The target was a type VI secretion system protein.

Target sequence: MANLSFLRVEGVKQGLISAGCNTQHSIGKKYQSHHKDEISICAVSHSLMQGEGTPIKREHSPISVTKFIDKSSPLLAQAWANSEQLDCVLTLYRTSGQGRNEGYYEIKLKGARIASISLDIPSVQDEVGEDPQEVVTLAYRDIDWKHLIAGTLGRDRWETQVL

Starting binder sequence: SLRFAKILLRVYEENAEDGNPDAAHNYIKMVLEKVGVPRLIRAFIELYREKFGGTYPRMDALLAEFEEALAHH

Structure prediction before any mutation:
């Protein structure tokens, strides 16, 4: 079974950018009863590294999310154009033994901004007519990680700290 | 292409009705400029004009520009 992820995005200028985004989906409508104001996310990628040098520096990178084109797409593009500050909550879900999805992991971004948006149109060779996707990358000032089941927490700041 | 045009029209409609017609306009312009093949552009123009023709002068003008550009091909 595929796991689902959802992203809530609130902009300081535009308000709740993710509002109403569950009205045009090609992904699992039966899981949307509690996600009407969240963006359905197909894939998540994020890297944290320690760089070389003296002192050794923690290196953050933007979080990459893949989503279908939906109501949020023009507002995210506008947020990129305006360098609008965002607060984001990404929630990862997994399938329980009974086939129900449960949120198990949460990533909160504070002082985030859109770093890039890349539009990806499926190949016509597919013949299935896959819906278009975009990849959105989010740079952030602060990040919190929380395992919702275990109750464990972590946090860091993007601004490099000297050790 | 018809499926993508329908998605774009719905995205435009939802944002314009929520009071964000400029964001919707700018997004449609960007998509059609960057990835718009003639079939997609024609399909979007037809769908838009059927539902919204005359409603948003800025979008009407933009689509006329695209239509004129297609006539050069």
């Amino acid at each position: 079974m595929a796991n689902l992820s959802f992203l809530r995005v609130e902009g300081v200028k535009q308000g709740l950018i993710s509002a109403g985004c569950n009205t045009q989906h090609s992904i699992g409508k039966k899981y949307q009863s509690h996600h009407k104001d969240e963006i359905s996310i197909c894939a998540v990628s994020h890297s944290l590294m320690q760089g070389e040098g003296t002192p050794i520096k923690r290196e953050h990178s933007p979080i990459s999310v893949t989503k279908f084109i939906d109501k949020s797409s023009p507002l995210l593009a506008q947020a990129w154009a305006n360098s609008e500050q965002l607060d984001c909550v990404l929630t990862l879900y997994r399938t329980s033994g009974q086939g129900r999805n449960e949120g198990y992991y949460e990533i909160k971004l504070k002082g985030a901004r859109i770093a890039s948006i890349s539009l990806d149109i499926p190949s016509v060779q597919d013949e299935v007519g896959e819906d278009p996707q975009e990849v959105v990358t989010l740079a952030y000032r602060d990040i919190d990680w929380k395992h919702l089941i275990a109750g464990t927490l972590g946090r860091d700041r993007w601004e490099t700290q000297v050790l | 292409s018809l499926r993508f045009a329908k998605i774009l029209l719905r995205v435009y409609e939802e944002n314009a009705e929520d009071g964000n017609p400029d964001a919707a306009h700018n997004y449609i312009k960007m998509v059609l400029e960057k990835v718009g093949v003639p079939r997609l552009i024609r399909a979007f123009i037809e769908l838009y004009r059927e539902k919204f023709g005359g409603t948003y002068p800025r979008m009407d003008a933009l689509l006329a520009e695209f239509e004129e550009a297609l006539a050069h091909h």

All structures and effects described here come from computational prediction, not from measurement.

## Variant 1: R10I/Y27P

R10I/Y27P was predicted to weaken binding greatly relative to the starting minibinder, the initial reference. The variant could not be placed reliably on the target. Binder R10, in helix 1, had only grazed target T23 and Q24, but Y27, in helix 2, had rested against target I69, S73 and P74. Proline removes that aromatic surface and disrupts helical hydrogen bonding, making it the likelier culprit.

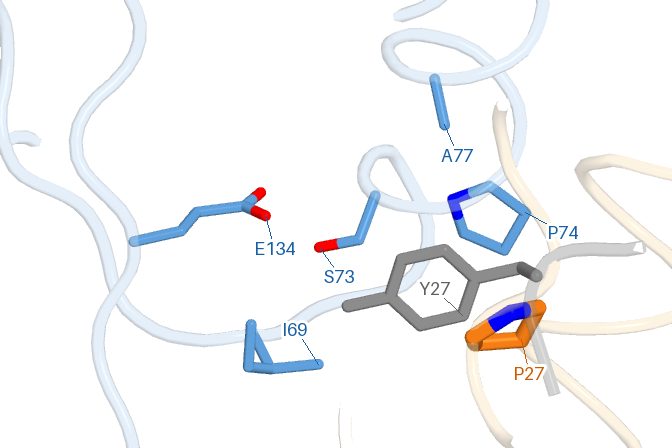
Y27P overlaid on the earlier pose near target I69, S73 and P74, with the old side chain gray, the new one orange and target residues blue. The close-ups each come from a single predicted structure, whose polar contacts are dashed; only those that persist from model to model count as bonds in the text.

## Variant 2: K6T/V11Y/E14Q

Predicted affinity was much lower with K6T/V11Y/E14Q, and no dependable pose emerged. All three sites lay in helix 1. Binder K6 had made no consistent contact, V11 had sat against target D70 and P74, and E14 against target K71. Tyrosine may have been too large for the space valine filled.

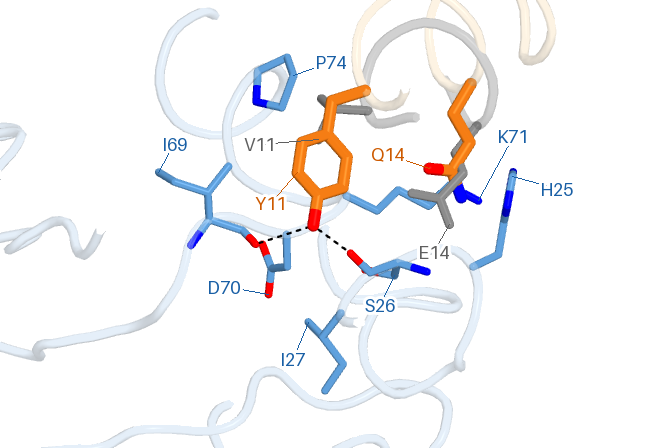
V11Y and E14Q with target H25, D70, K71 and P74.

## Variant 3: R10Y/A24V

R10Y/A24V was computed to be unfavorable. Both new side chains made closer contact than the old ones, Y10 with target H25 and V24, in helix 2, with target P74. Binder A23 also reached target Q78. However, binder D18 lost its salt bridge to target K71, and binder V31 left target L119. The added bulk may have shifted the binder, trading established contacts for less useful ones.

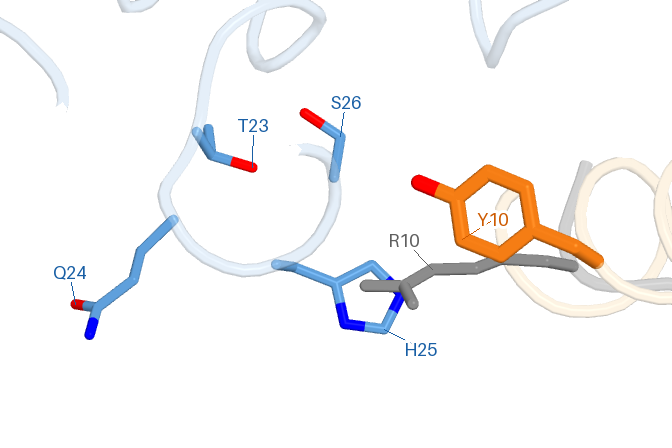
R10Y beside target T23, Q24, H25 and S26.

## Variant 4: E14S/V37A

E14S/V37A was predicted to strengthen binding and became the reference. Serine kept the contact with target K71 and added target H25, while loop position 37 had no consistent contact before or after. Binder F4 and V11 gained target I69 and binder R10 gained target I27, although binder V35 lost target L119. A smaller residue at 14 may have let helix 1 settle closer, but neither mutation was tested alone.

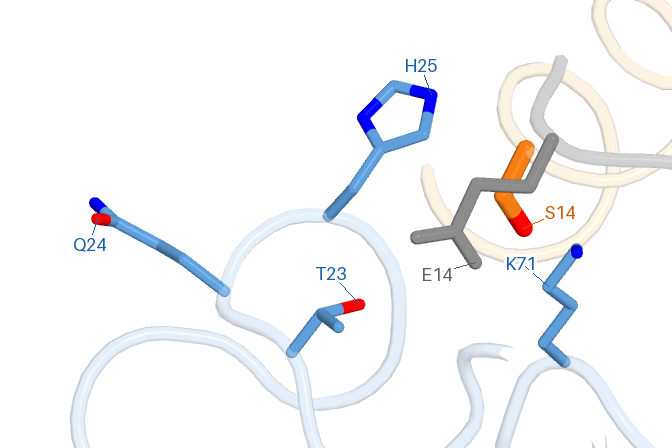
E14S with target H25 and K71.

## Variant 5: S14K/A24L/Y27R

The calculation strongly disfavored S14K/A24L/Y27R and gave no trustworthy pose. Lysine put a positive charge where serine had met target K71, and leucine added bulk where alanine had skimmed target P74. Arginine replaced the Y27 ring, which in the reference covered target I69, S73 and P74 and hydrogen-bonded to target E134. Charge repulsion, crowding and lost packing were all plausible causes.

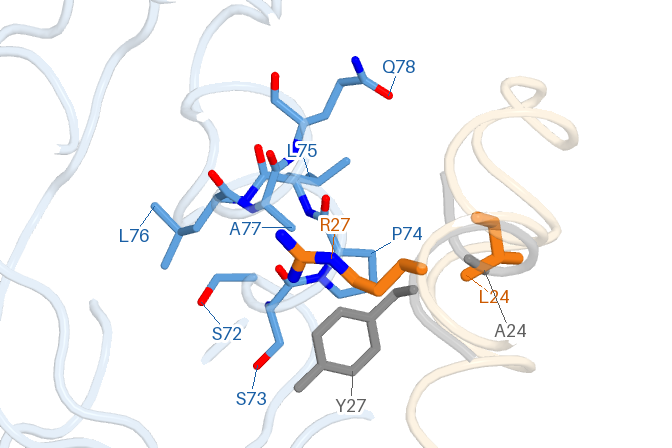
Y27R and A24L overlaid on the earlier pose near target S73, P74 and L75.

## Variant 6: V11I/S14E/N15G

With V11I/S14E/N15G, predicted affinity fell sharply. The binder's placement became uncertain. V11 had fitted against target I69, D70 and P74, and N15, also in helix 1, had hydrogen-bonded to the backbone of target K71. Glycine cannot supply that side-chain bond and tends to destabilize helices. Restoring the starting glutamate at 14 seemed unlikely to explain so large a loss by itself.

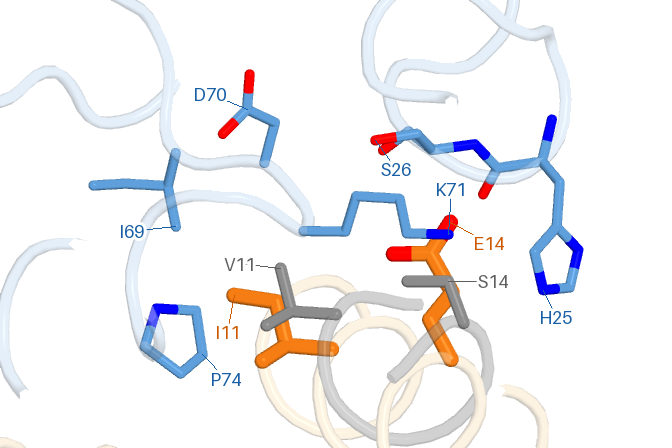
V11I and S14E with target H25, I69, D70, K71 and P74.

## Variant 7: K6E/E13K/K51E

K6E/E13K/K51E was computed to be favorable, and all three mutations were carried forward in the new reference. Binder K13, in helix 1, lay against target H25 just as glutamate had. Positions 6 and 51, the latter in helix 3, stayed out of regular contact. The contacts did not explain the gain, which may have reflected a better charge distribution on the binder.

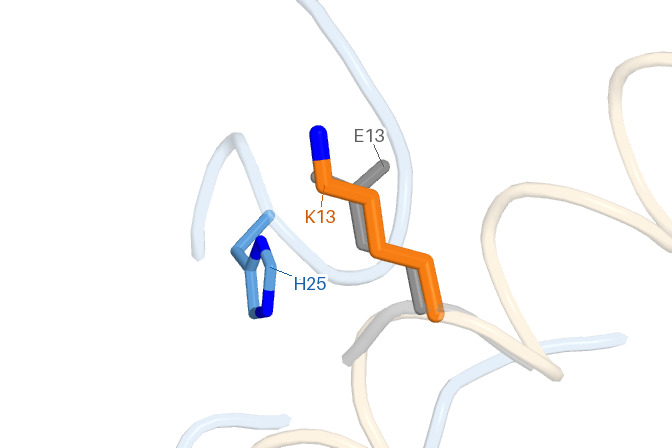
E13K beside target H25.

## Variant 8: V11I/A23R/K34M

V11I/A23R/K34M was predicted to weaken binding severely, leaving no credible pose. Both helix 2 sites had been peripheral, with binder A23 brushing target P74, L75 and Q78, and K34 brushing target I117 and L119. This was the second large loss involving V11I. Even one extra carbon might crowd the site by target I69, D70 and P74, though other mutations accompanied it both times.

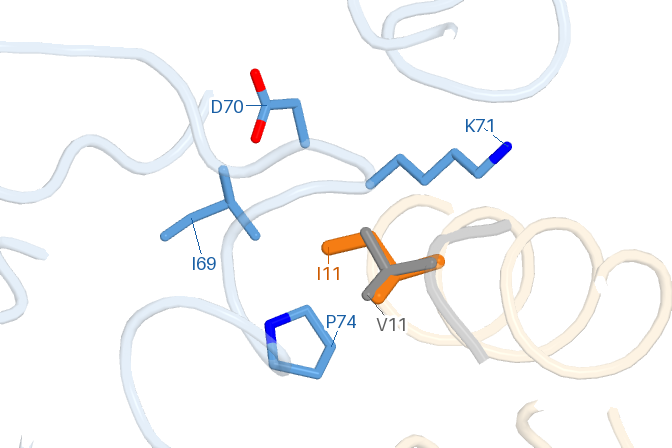
V11I with target I69, D70, K71 and P74.

## Variant 9: R10I/K13S/S14D

Predicted affinity was lower for R10I/K13S/S14D. The long R10 side chain had spanned target H25, S26 and I27, whereas isoleucine reached only H25. Serine at 13 gave up its contact with target H25, and binder V11 lost target I69. Aspartate at 14 kept serine's contacts and added a hydrogen bond to target H25, which apparently did not make up for the reduced coverage.

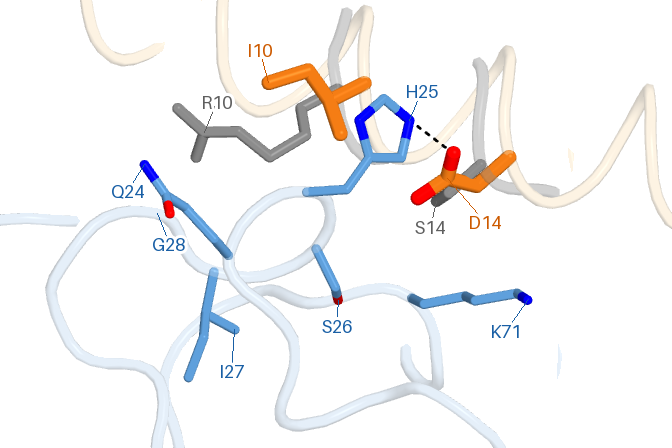
R10I and S14D with target H25, S26, I27 and K71.

## Variant 10: N20I/A23N

N20I/A23N was strongly disfavored by the calculation. Isoleucine, in the loop after helix 1, touched target L75 as asparagine had. N23 made firmer contact with that leucine than alanine had and hydrogen-bonded to target Q14, while binder E17 reached target H25. Yet binder F4 and V11 both lost target I69, and binder D18 no longer rested against target K71. The new contacts may have come at the cost of displacing helix 1.

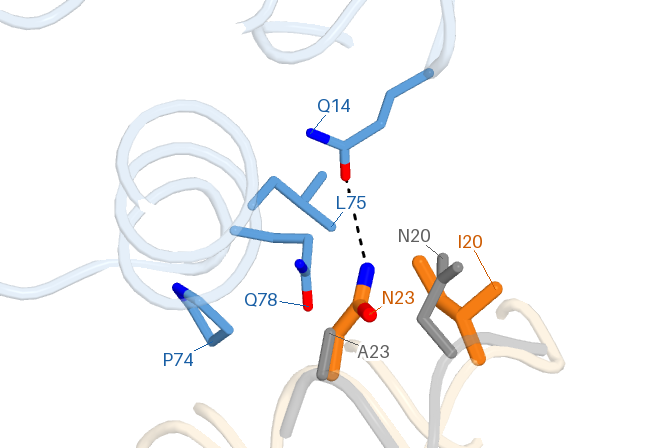
A23N and N20I with target Q14, P74, L75 and Q78.

## Variant 11: R3H/R10L/V11D

R3H/R10L/V11D was computed to be highly unfavorable, and its pose was unresolved. Binder R3, early in helix 1, had formed a salt bridge with target D131 that the shorter, mostly neutral histidine would struggle to keep. Leucine lacked the reach of R10 along target H25 to I27. Aspartate at 11 brought a negative charge to a largely nonpolar site beside target D70, probably a poor match.

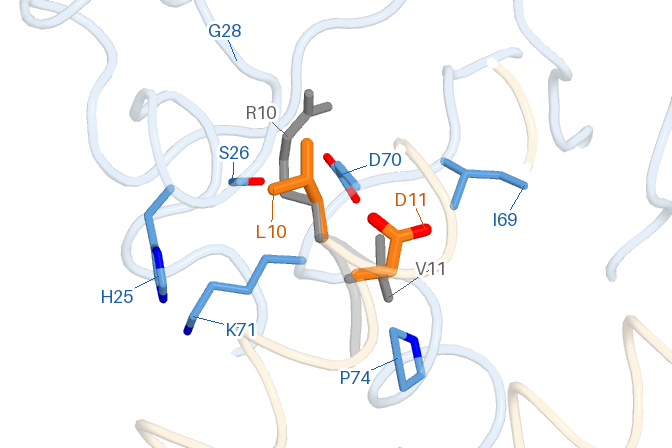
V11D and R10L overlaid on the earlier pose near target H25, I69, D70 and P74.

## Variant 12: V11Y/N15Y

A large drop in predicted affinity followed V11Y/N15Y. No convincing pose was found. Binder V11 and N15, one helical turn apart, had both touched target P74, and N15 had also bonded to the backbone of target K71. Two aromatic rings probably could not fit where these compact side chains had approached the target so closely.

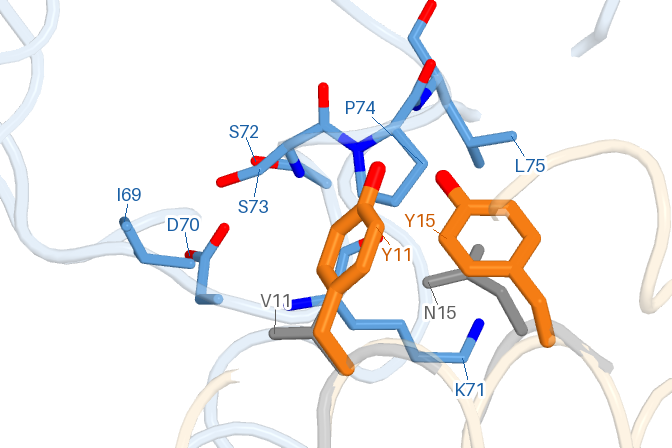
V11Y and N15Y overlaid on the earlier pose near target D70, K71 and P74.

## Variant 13: R10N/A23S/A24V

The calculation heavily disfavored R10N/A23S/A24V and could not position the binder reliably. Asparagine was probably too short to replace R10 across target H25, S26 and I27. The two alanines had only skimmed the surface around target P74, and both replacements were larger and less helix-friendly. A24V had also been part of the loss in variant 3, again alongside a mutation at 10.

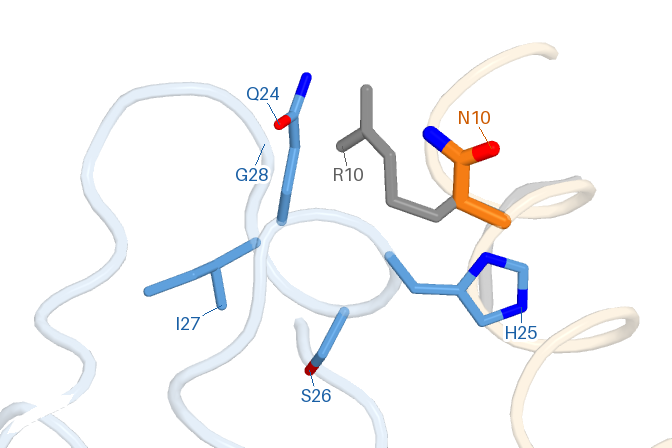
R10N with target H25, S26 and I27.

## Variant 14: F4I/Y12F/T55R

F4I/Y12F/T55R raised predicted affinity, making this variant the reference. In helix 1, F4 had contacted target I69, I121 and P132, while isoleucine kept only P132. Helix position 12 and loop position 55 made no regular contact with either residue. Binder V11 lost target I69, but binder M30 gained target L119 and binder A37 gained target V124. Removing the ring at 4 may have let helix 2 and the following loop move closer, although the other two mutations could have contributed indirectly.

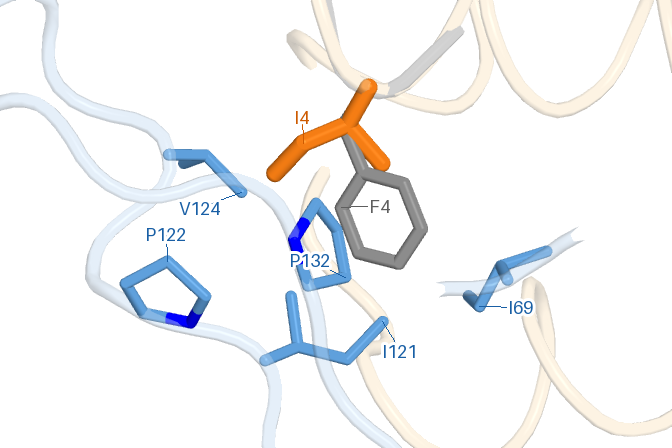
F4I with target I69, I121, V124 and P132.

## Variant 15: L2I/Y27L/A37M

L2I/Y27L/A37M was predicted to weaken binding substantially. Leucine at 27 still met target S73 and P74 but lost tyrosine's contact with target I69 and its hydrogen bond to target E134. Binder loop residues L2 and A37 had both touched target V124, and neither replacement did, with M37 only grazing target Q125. Binder M30 also left target L119, and binder R39, in helix 3, lost its hydrogen bond to the target V124 backbone. Hydrophobicity alone seemed insufficient without the matching shape.

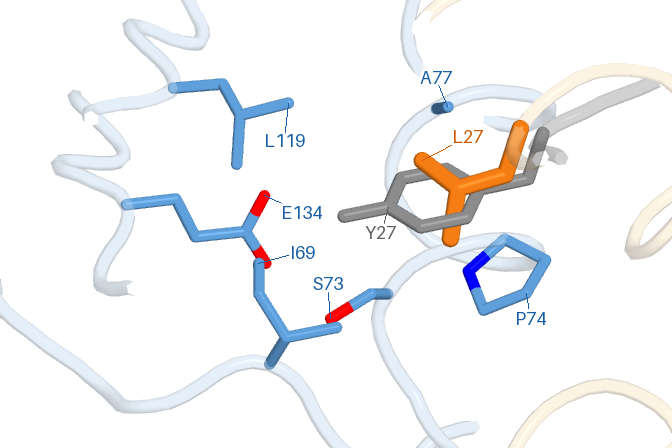
Y27L with target I69, S73, P74 and E134.

## Variant 16: R3L/K13A/A24F

Predicted affinity was far lower with R3L/K13A/A24F. Leucine could not keep the R3 salt bridge and merely brushed target E130 and D131. Phenylalanine at 24 made no more contact with target P74 than alanine had, and A13 replaced lysine's packing against target H25 with a backbone hydrogen bond.

Binder R10 and S14 gained hydrogen bonds to target S26 and H25, and binder V11 regained target I69. However, binder I7, N20 and M30 lost target D131, L75 and L119, respectively. Losing the charge pair was a plausible main cause.

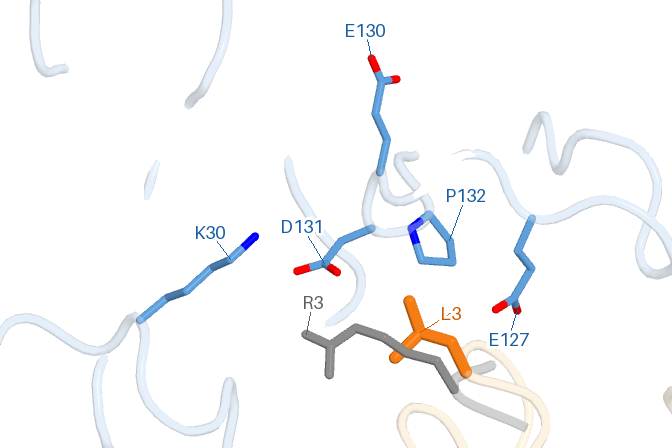
R3L with target E130, D131 and P132.

## Variant 17: S14M/K34Q

S14M/K34Q was computed to be strongly unfavorable. Methionine added target S26 to serine's contacts, but binder R10 lost target I27 and binder E17 lost its hydrogen bond to target H25, suggesting that the larger side chain displaced its neighbors. K34 had lain against target L119 in the reference, probably through its aliphatic stem. The shorter glutamine hardly reached that leucine, and binder M30 lost it too.

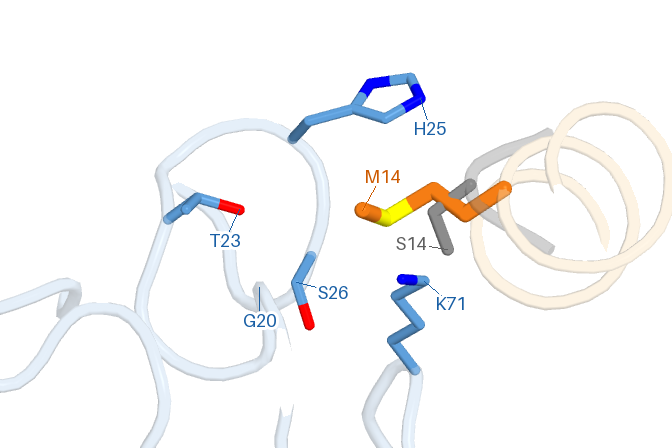
S14M with target H25, S26 and K71.

## Variant 18: L2H/E17A/Y27W

The calculation disfavored L2H/E17A/Y27W. Tryptophan preserved tyrosine's packing against target I69, S73 and P74, but not its hydrogen bond to target E134. Alanine at 17, in helix 1, gave up the bond to target H25. Histidine at 2 left target V124, as did binder A37 and R39, and binder M30 lost target L119. New backbone bonds from binder R3 and R10 to target G129 and S26, and a contact between binder I4 and target I121, apparently did not compensate.

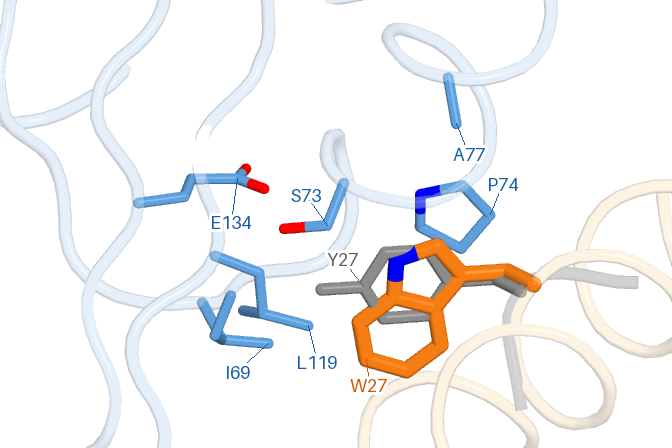
Y27W with target I69, S73, P74 and E134.

## Variant 19: I7V/K34L

I7V/K34L was predicted to weaken binding. Valine, in helix 1, kept target I69 and P132 but lost isoleucine's contact with target D131, while leucine at 34 maintained the contact with target L119. Binder I4 shifted from target P132 to I121, binder E17 lost its bond to target H25, and binder N20 left target L75. Shortening residue 7 may have altered the seating of helix 1, though its effect was not isolated.

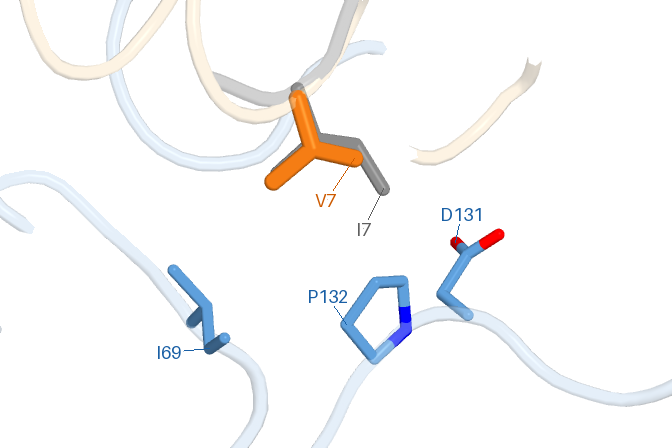
I7V with target I69, D131 and P132.

## The final design and what the predictions favor

Variant 14 was the best design overall, combining E14S/V37A, K6E/E13K/K51E and F4I/Y12F/T55R. Its predicted affinity was much higher than that of the starting binder, and its interface was modelled with confidence.

Final binder sequence: SLRIAEILLRVFKSNAEDGNPDAAHNYIKMVLEKVGAPRLIRAFIELYREEFGGRYPRMDALLAEFEEALAHH

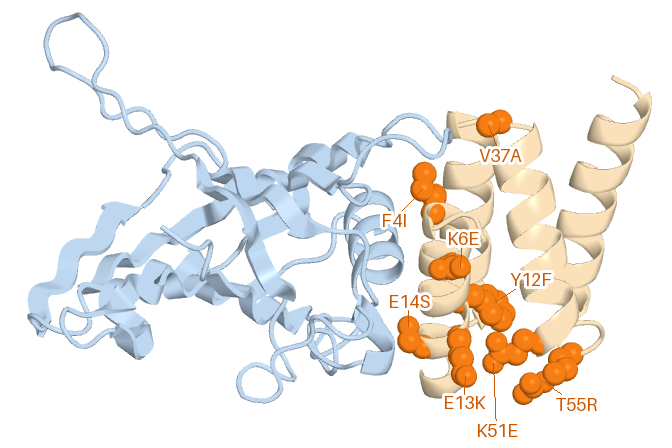
The final complex, with the target pale blue, the binder pale orange and side chains that differ from the start as orange spheres.

Because mutations always came in groups, the preferences at individual positions remained inferences. The predictions favored a close nonpolar fit around target I69, P74 and P132, supplied by binder I4, I7, a compact V11 and Y27. Tyrosine at 27 offered both a ring and a hydrogen bond to target E134, and every variant replacing V11 or Y27 was disfavored.

Around this core, the calculation favored arginine at binder position 3 for target D131, and N15 and D18 for the backbone and charge of target K71. Along target H25 to I27, it preferred a long R10, K13, a small S14 and a hydrogen-bonding E17. On the other flank, binder M30, V31, K34 and V35 supplied aliphatic surface for target L119 and I121, while binder L2, a small A37 and R39 held target V124.

The predictions argued against extra bulk at binder positions 11, 14, 23 and 24, shorter side chains at 3, 7 and 10, and proline or glycine in the contacting helices. New local contacts were generally not favored when established ones elsewhere were lost with them.